# Minibinder substitutions against a Streptomyces SUKH-3 domain protein

The starting design is a 92-residue minibinder that lays three β-strands against its target, a SUKH-3 domain containing protein from Streptomyces. All structures and outcomes below are computed predictions, and none has been checked by experiment.

Target: MTRDEAVSARLAEAGWFPGRDVGARLPGLLAFVIDRFAEEGHPVEPFPAARDFVRAFGGLRLVIPGSPPAAVGFTPHWIYEESGEDVAELARNLGRRLFPVGYETFDGAMVLVDETGRFFLLHHTGPYFLGVTAHEAVGCLLYGPQREAREFFV

Starting design: MEINLEKKEVEYYRIGPFLAPNGKVRVFLNVVAKDGEESIIFPEITALGTIEELKKASDEDLRKLILRKLPFVNEEIAEEIIKQIREFLKEN

The two are predicted to dock like this:
């Protein structure tokens, strides 16, 4: 099984399909993130790339079998304390706005998309670049490699 | 976000402290909650304090802090977190 096939299988198992649209759930999924970051004093805006991603992938949880099992989630329900400051710092370094769109449970890192459609990971060892498409980002989340985000700093 | 886990079988995996860029020690838990045959997997991260603050804190102070910040963990998990914090502090 190729990496691309493995990624596609994980997405399909989670309920993703071409043309998926969360429909009426979209405002609520976005509002959770927007309200939480505004409360921290670090407002985020659901620019088109973020809205498009959440429309297609919002609410999905990719479960990776193992002991313990792991997950990649594209739910706005997980946002950790002080994450607003972390996201704002990365956005400043990239010179681009960011919107949180998910998490991974391997190390509790946050997945972000910037206004140009690039994906990043906020990990405790530093930020990483995940790719320029959702499929590529999932591949990096599951199988690596992950390039350091500072290669893209302004 | 508040999670009521009392009605679900809950398992805790990958408990670990780490030092955040702002100097706070954060604790990570990988939480698996089961509801029948379905599993809900999500991370939890909370900040506890600076290295200096945690070195000065008693285990009882840490236990109270952990249970306040992570109200869904039991005393057994809180003790494991304290143990890992103490090991982490020896290295820092």
């Amino acid at each position: 099984m190729t990496r691309d096939e493995a990624v596609s299988a994980r997405l399909a198992e989670a309920g993703w399909f071409p043309g998926r649209d969360v429909g009426a759930r979209l405002p609520g999924l976005l509002a959770f993130v927007i309200d939480r970051f505004a409360e921290e004093g670090h407002p985020v805006e659901p620019f088109p790339a973020a809205r498009d991603f959440v429309r297609a992938f919002g609410g999905l949880r990719l479960v990776i079998p193992g002991s313990p099992p792991a997950a990649v989630g594209f739910t706005p329900h997980w946002i950790y304390e002080e994450s607003g400051e972390d996201v704002a710092e990365l956005a400043r370094n990239l010179g681009r706005r960011l919107f949180p769109v998910g998490y991974e449970t391997f190390d509790g890192a946050m997945v972000l998309v910037d206004e140009t459609g690039r994906f990043f990971l906020l990990h405790h060892t530093g930020p990483y670049f995940l790719g320029v498409t959702a499929h590529e980002a999932v591949g990096c989340l599951l199988y690596g490699p992950q390039r350091e985000a500072r290669e893209f700093f302004v | 976000m508040e999670i009521n886990l009392e009605k679900k079988e809950v398992e805790y995996y990958r408990i670990g402290p780490f030092l955040a860029p702002n100097g706070k020690v954060r604790v990570f838990l990988n939480v698996v909650a089961k509801d029948g045959e379905e599993s809900i997997i999500f991370p939890e991260i909370t900040a506890l304090g600076t290295i200096e603050e945690l070195k000065k804190a008693s285990d009882e102070d840490l236990r109270k802090l952990i249970l306040r910040k992570l109200p869904f963990v039991n005393e057994e998990i809180a003790e494991e977190i304290i143990k890992q914090i103490r090991e982490f502090l020896k290295e820092n």

The binder's first two strands meet the target's loop from Thr105 to Gly108, while its third runs past the target's Trp78, Tyr80 and Tyr103. Alongside, binder residues Asn22, Lys24, Arg26 and Lys69 face an acidic target patch that includes Glu81, Glu82 and Asp86. Each round alters the current lead, the best design so far, and is compared with it.

## Round 1: F18S

Swap in F18S and the binder ends up with weaker predicted binding. Phe18, on the first strand, rests against the target's His124, and serine is probably too small to cover that ring. The variant cannot be placed reliably on the target, so its contacts are unknown. Phe18 stays.

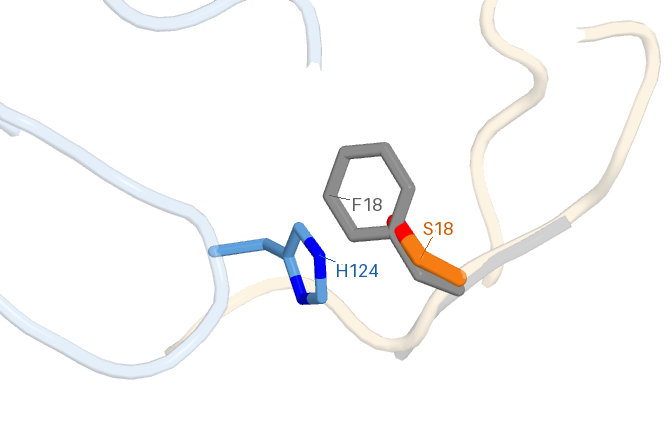
F18S near target His124, overlaid on the earlier pose, with the old side chain gray, the new one orange and target residues blue. Throughout, dashed lines are the polar contacts of just the one model drawn; the text goes by what most predictions agree on, which may be fewer bonds.

## Round 2: N22Q and E44D

The change is N22Q with E44D, and the modelled hold on the target is looser. The binder's loop residue Asn22 hydrogen-bonds to target Glu82, whereas Glu44, on the third strand, only grazes target Trp78. The longer glutamine may spoil that bond's geometry, but the variant's placement is uncertain and this round cannot separate the substitutions. Neither is kept.

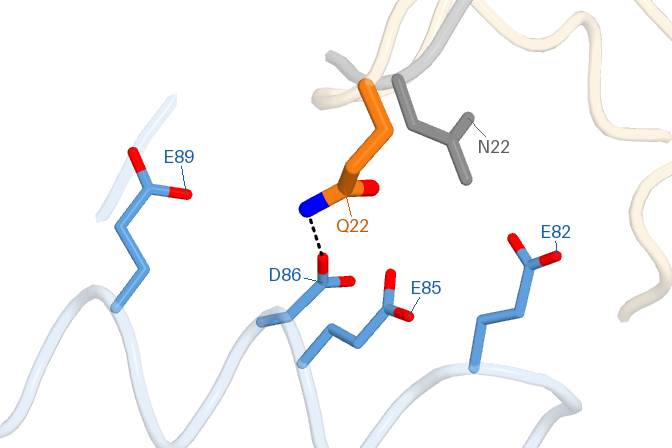
N22Q with target Glu82, Glu85, Asp86 and Glu89.

## Round 3: N22I

Relative to the current lead, N22I makes the predicted interaction much weaker. Isoleucine cannot replace the side-chain hydrogen bond to target Glu82, and it brings a greasy group to an acidic surface. This is a plausible cause, though no dependable pose emerges to confirm it. Asn22 stays.

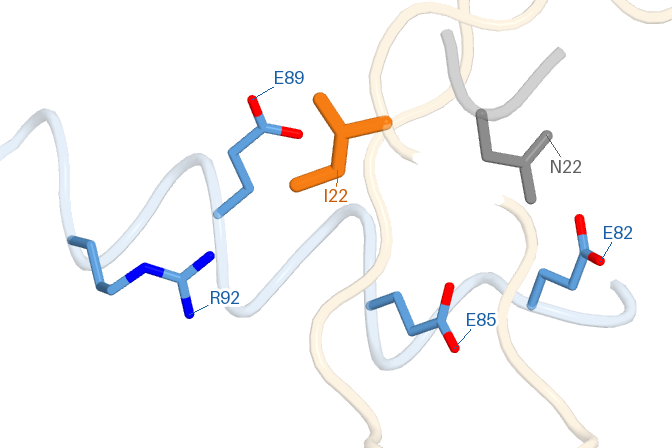
N22I overlaid on the earlier pose, near target Glu82, Glu85, Glu89 and Arg92.

## Round 4: P43F

The binder is altered by P43F, and its computed grip tightens greatly. Pro43, on the third strand, sits against the target's Trp78, Tyr103 and Gly108, with a backbone hydrogen bond to Trp78. Phenylalanine gives up that bond but keeps those neighbours and also reaches Thr105. Its larger ring probably fills this aromatic-lined site better.

Elsewhere, the binder's Asn22 gains a hydrogen bond to target Glu85 and its Ala47 backbone gains one to Glu81, while its Ile41 loses one to Tyr103. This variant becomes the current lead.

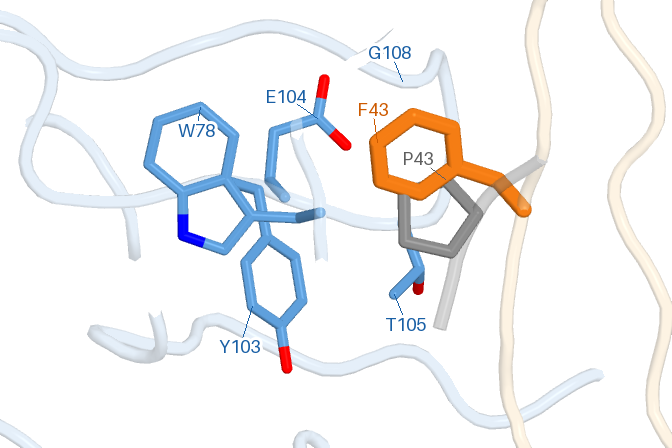
P43F among target Trp78, Tyr103, Thr105 and Gly108.

## Round 5: F43Q

With F43Q swapped in, the binder is expected to bind far more weakly. Glutamine has length, but its polar amide likely makes a poor substitute for a ring against target Trp78 and Tyr103. The model does not settle on a pose, and Phe43 is retained.

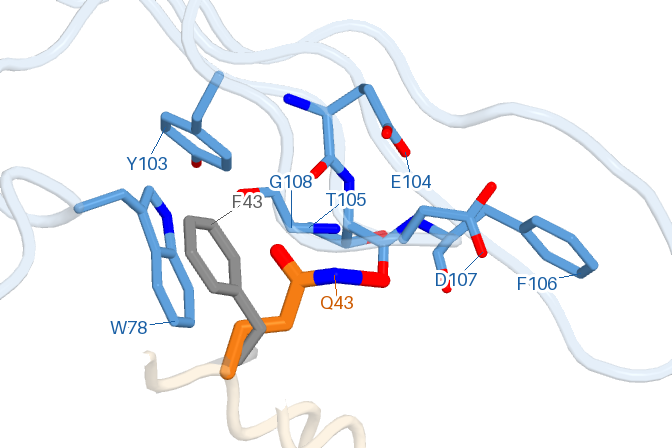
F43Q with target Trp78, Tyr103 and the stretch through Gly108.

## Round 6: F28L and F43P

Changing F28L and F43P together gives a looser predicted hold. Phe28, on the second strand, lies across the target's Phe106, Asp107 and Gly108, of which leucine reaches only Gly108. Proline at binder position 43 recovers the backbone bond to target Trp78 but loses Thr105. Both substitutions shrink the contact surface, so either may contribute. The current lead stands.

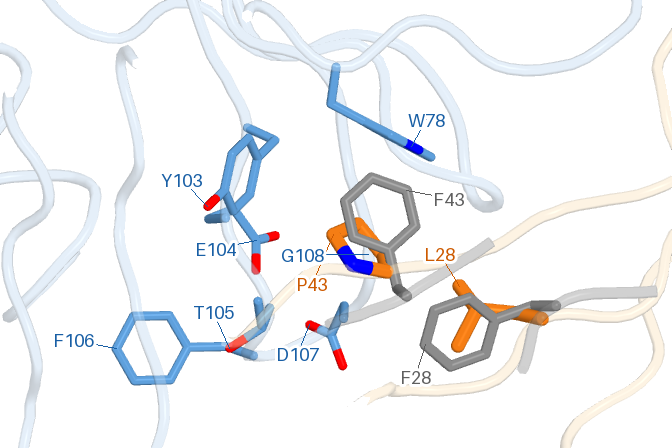
F43P and F28L facing target Trp78, Tyr103 and Thr105 through Gly108.

## Round 7: R14K and N30Y

Compared with the current lead, R14K plus N30Y strengthens the modelled interaction. On the first strand, Lys14 keeps arginine's salt bridge to target Asp107 and hydrogen bond to the Phe106 backbone, and also leans against Phe106. On the second, Tyr30 trades asparagine's bond to the target's Thr105 backbone for one to the Pro69 backbone, and nestles against Pro68, Thr105 and Phe106.

Tyrosine suits a site that offers both nonpolar surface and exposed backbone, although its contribution is not isolated from lysine's. Both substitutions are carried forward.

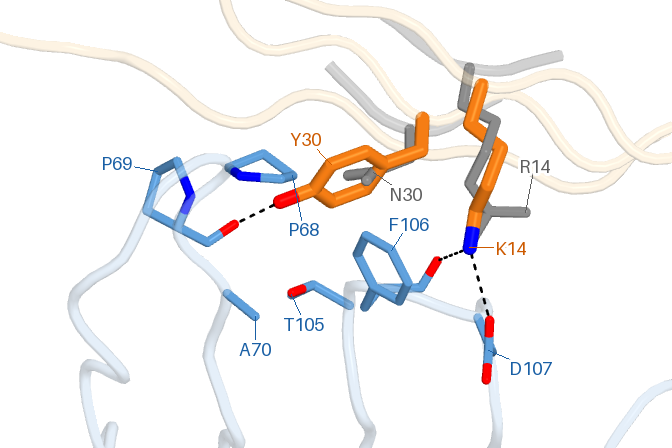
N30Y and R14K beside target Pro68, Pro69, Thr105, Phe106 and Asp107.

## Round 8: I41D and A47I

The binder takes I41D and A47I, both on the third strand, and its predicted grip loosens sharply. Ile41 covers the target's Pro69, Ala70 and Thr105, which aspartate abandons for a salt bridge to Arg61. Ile47 presses on target Glu81 and Glu82, without alanine's backbone bond to Glu81. The binder's Arg26 also loses its salt bridge to Glu82.

A charge beside a nonpolar patch and a hydrocarbon beside acids both look mismatched, and the new salt bridge evidently does not compensate. Neither substitution is kept.

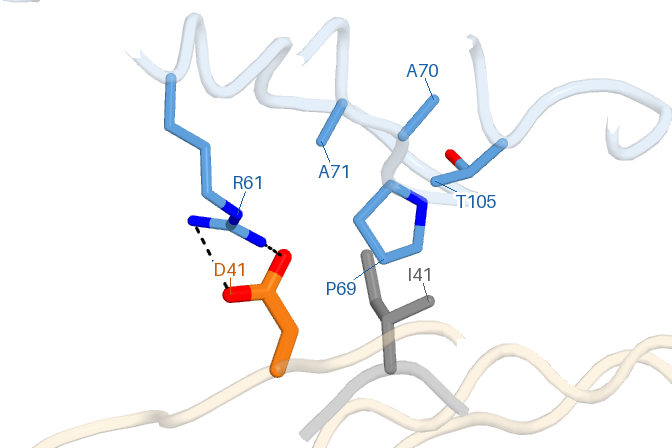
I41D near target Arg61, Pro69, Ala70 and Thr105.

## Round 9: F28L

Swap in F28L alone and the result is a much weaker binder in the model. Leucine loses target Phe106 and only skims Asp107 and Gly108. The pose shifts, breaking the links from binder Asn22 to target Glu85 and from Arg26 to Glu82. The flat ring of Phe28 thus seems to help seat the whole sheet, and it stays. The contacts do not explain why the drop is steeper than in round 6.

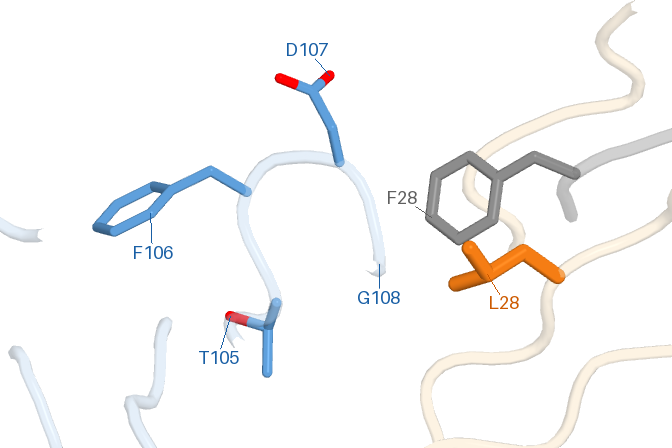
F28L against the target loop from Thr105 to Gly108.

## Round 10: K14R and E44M

The change is K14R with E44M, and the computed hold becomes far looser. Arg14 makes the same contacts with target Phe106 and Asp107 as lysine. Met44 settles against target Ile79 and Glu81, where glutamate only brushes the surface. New hydrogen bonds form elsewhere, but binder Asn22 loses target Glu85 and Ile45 loses Trp78. These mixed changes do not clearly account for so large a drop, and both substitutions are discarded.

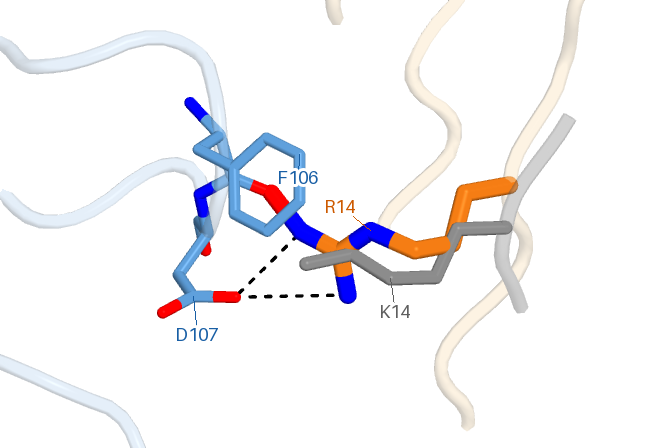
K14R beside target Phe106 and Asp107.

## Round 11: G16V

Relative to the current lead, G16V makes the predicted interaction stronger. Gly16, on the first strand, has no lasting contact with the target, while valine joins binder Phe18 against target His124. Valine also favors β-strand geometry, so it may steady the sheet as well as add surface. This variant is the new current lead.

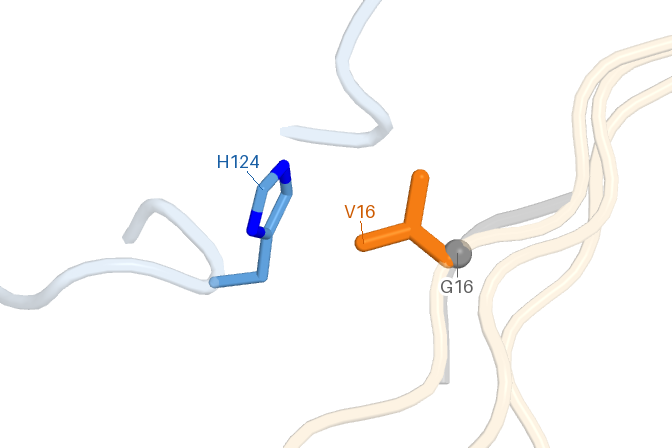
G16V next to target His124.

## Round 12: V16P and Y30H

The binder is altered by V16P and Y30H, which greatly loosens its modelled grip. Pro16 loses target His124 and, lacking a backbone NH, may disturb the strand. His30 hydrogen-bonds to the target's Pro69 and Thr105 backbones and touches Ala70, but no longer reaches Phe106. The binder's Lys14 lets go of Phe106 too. Either substitution could be responsible, and neither is kept.

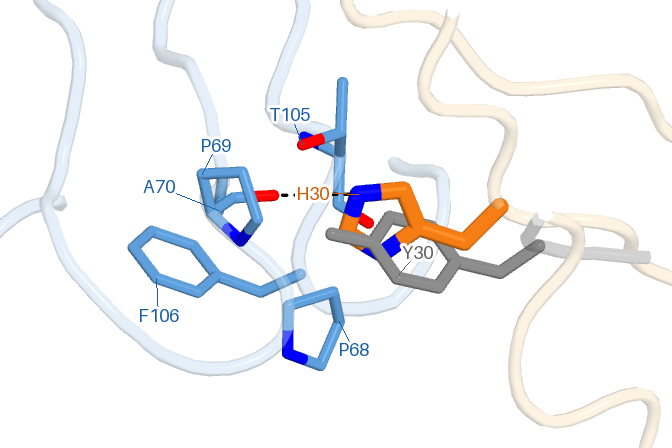
Y30H with target Pro68, Pro69, Ala70, Thr105 and Phe106.

## Round 13: M1G

Swap in M1G and the binder is predicted to bind about as well as the current lead. Met1 touches target His77 in the starting design, but has no persistent contact in the current lead, and glycine has none either. There is apparently little to lose here, and Met1 stays.

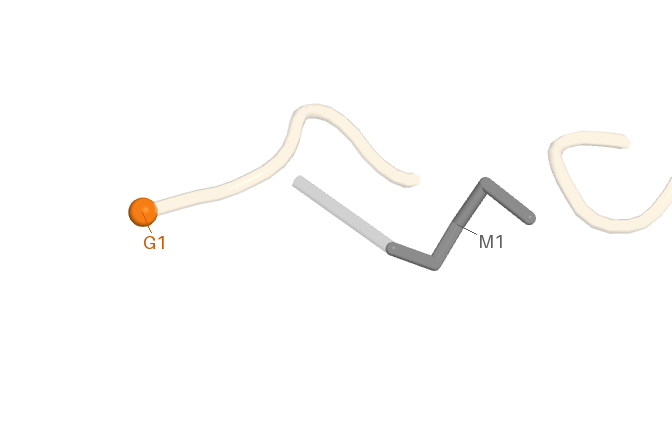
M1G, with the earlier binder overlaid on the new pose and no target residue near enough to draw.

## Round 14: S39K

With S39K, the expected hold is neither appreciably tighter nor looser. Ser39, on the third strand, stays clear of the target, and lysine only just reaches target Pro69. Its charge finds no partner, which probably explains the lack of effect. The substitution is not adopted.

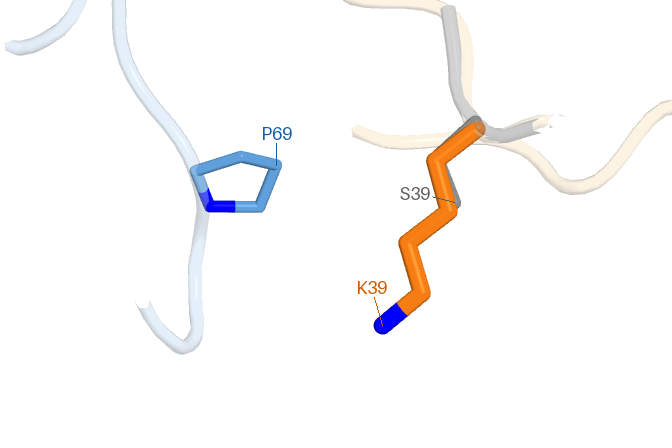
S39K near target Pro69.

## Round 15: E44D

Against the current lead, E44D leaves the predicted interaction about the same. Glu44 grazes the target's Trp78, Tyr80 and Glu81, while the shorter aspartate hydrogen-bonds to Trp78 without evident benefit. This points to N22Q as the likelier problem in round 2, though the surrounding design differs. Glu44 stays.

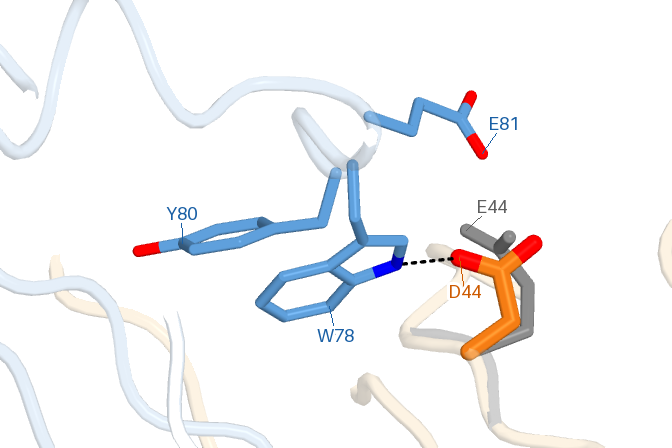
E44D near target Trp78, Tyr80 and Glu81.

## The final design

The best design overall comes from round 11 and carries R14K, G16V, N30Y and P43F. It is predicted to bind far better than the start, with a confidently modelled interface.

Final design: MEINLEKKEVEYYKIVPFLAPNGKVRVFLYVVAKDGEESIIFFEITALGTIEELKKASDEDLRKLILRKLPFVNEEIAEEIIKQIREFLKEN

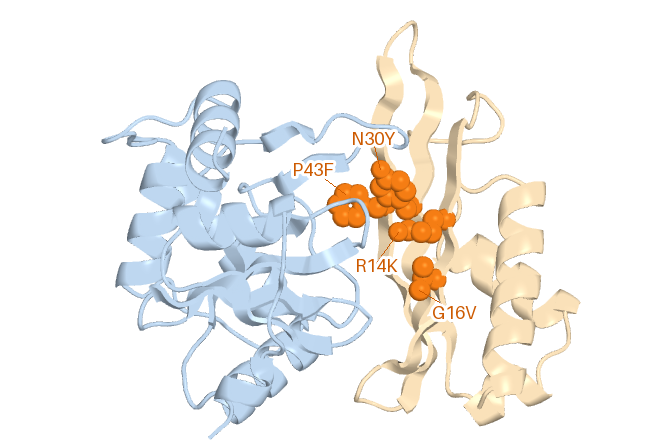
The final complex, with the target pale blue, the binder pale orange and the side chains that differ from the start as orange spheres.

## What the target wants from a binder

The predictions favor aromatic rings on the binder's sheet: Phe43 against target Trp78 and Tyr103, Phe28 across the Phe106–Gly108 loop, and Phe18 with the smaller Val16 at His124. Support for Tyr30 between target Pro68 and Phe106, Lys14 at Asp107 and nonpolar Ile41 at Ala70 and Thr105 comes only from paired substitutions.

At the acidic patch, the favored design offers hydrogen bonds from binder Asn22, Thr46 and the Ala47 backbone, and positive charge from Lys24, Arg26 and Lys69. Of these, only Asn22 is varied alone.

The predictions disfavor smaller or polar replacements for the phenylalanines and a hydrophobic residue at binder position 22. Aspartate at 41, isoleucine at 47, methionine at 44 and proline at 16 are suspect, each appearing only in a pair. Binder positions 1 and 39 seem to matter little, as does the choice of acid at 44.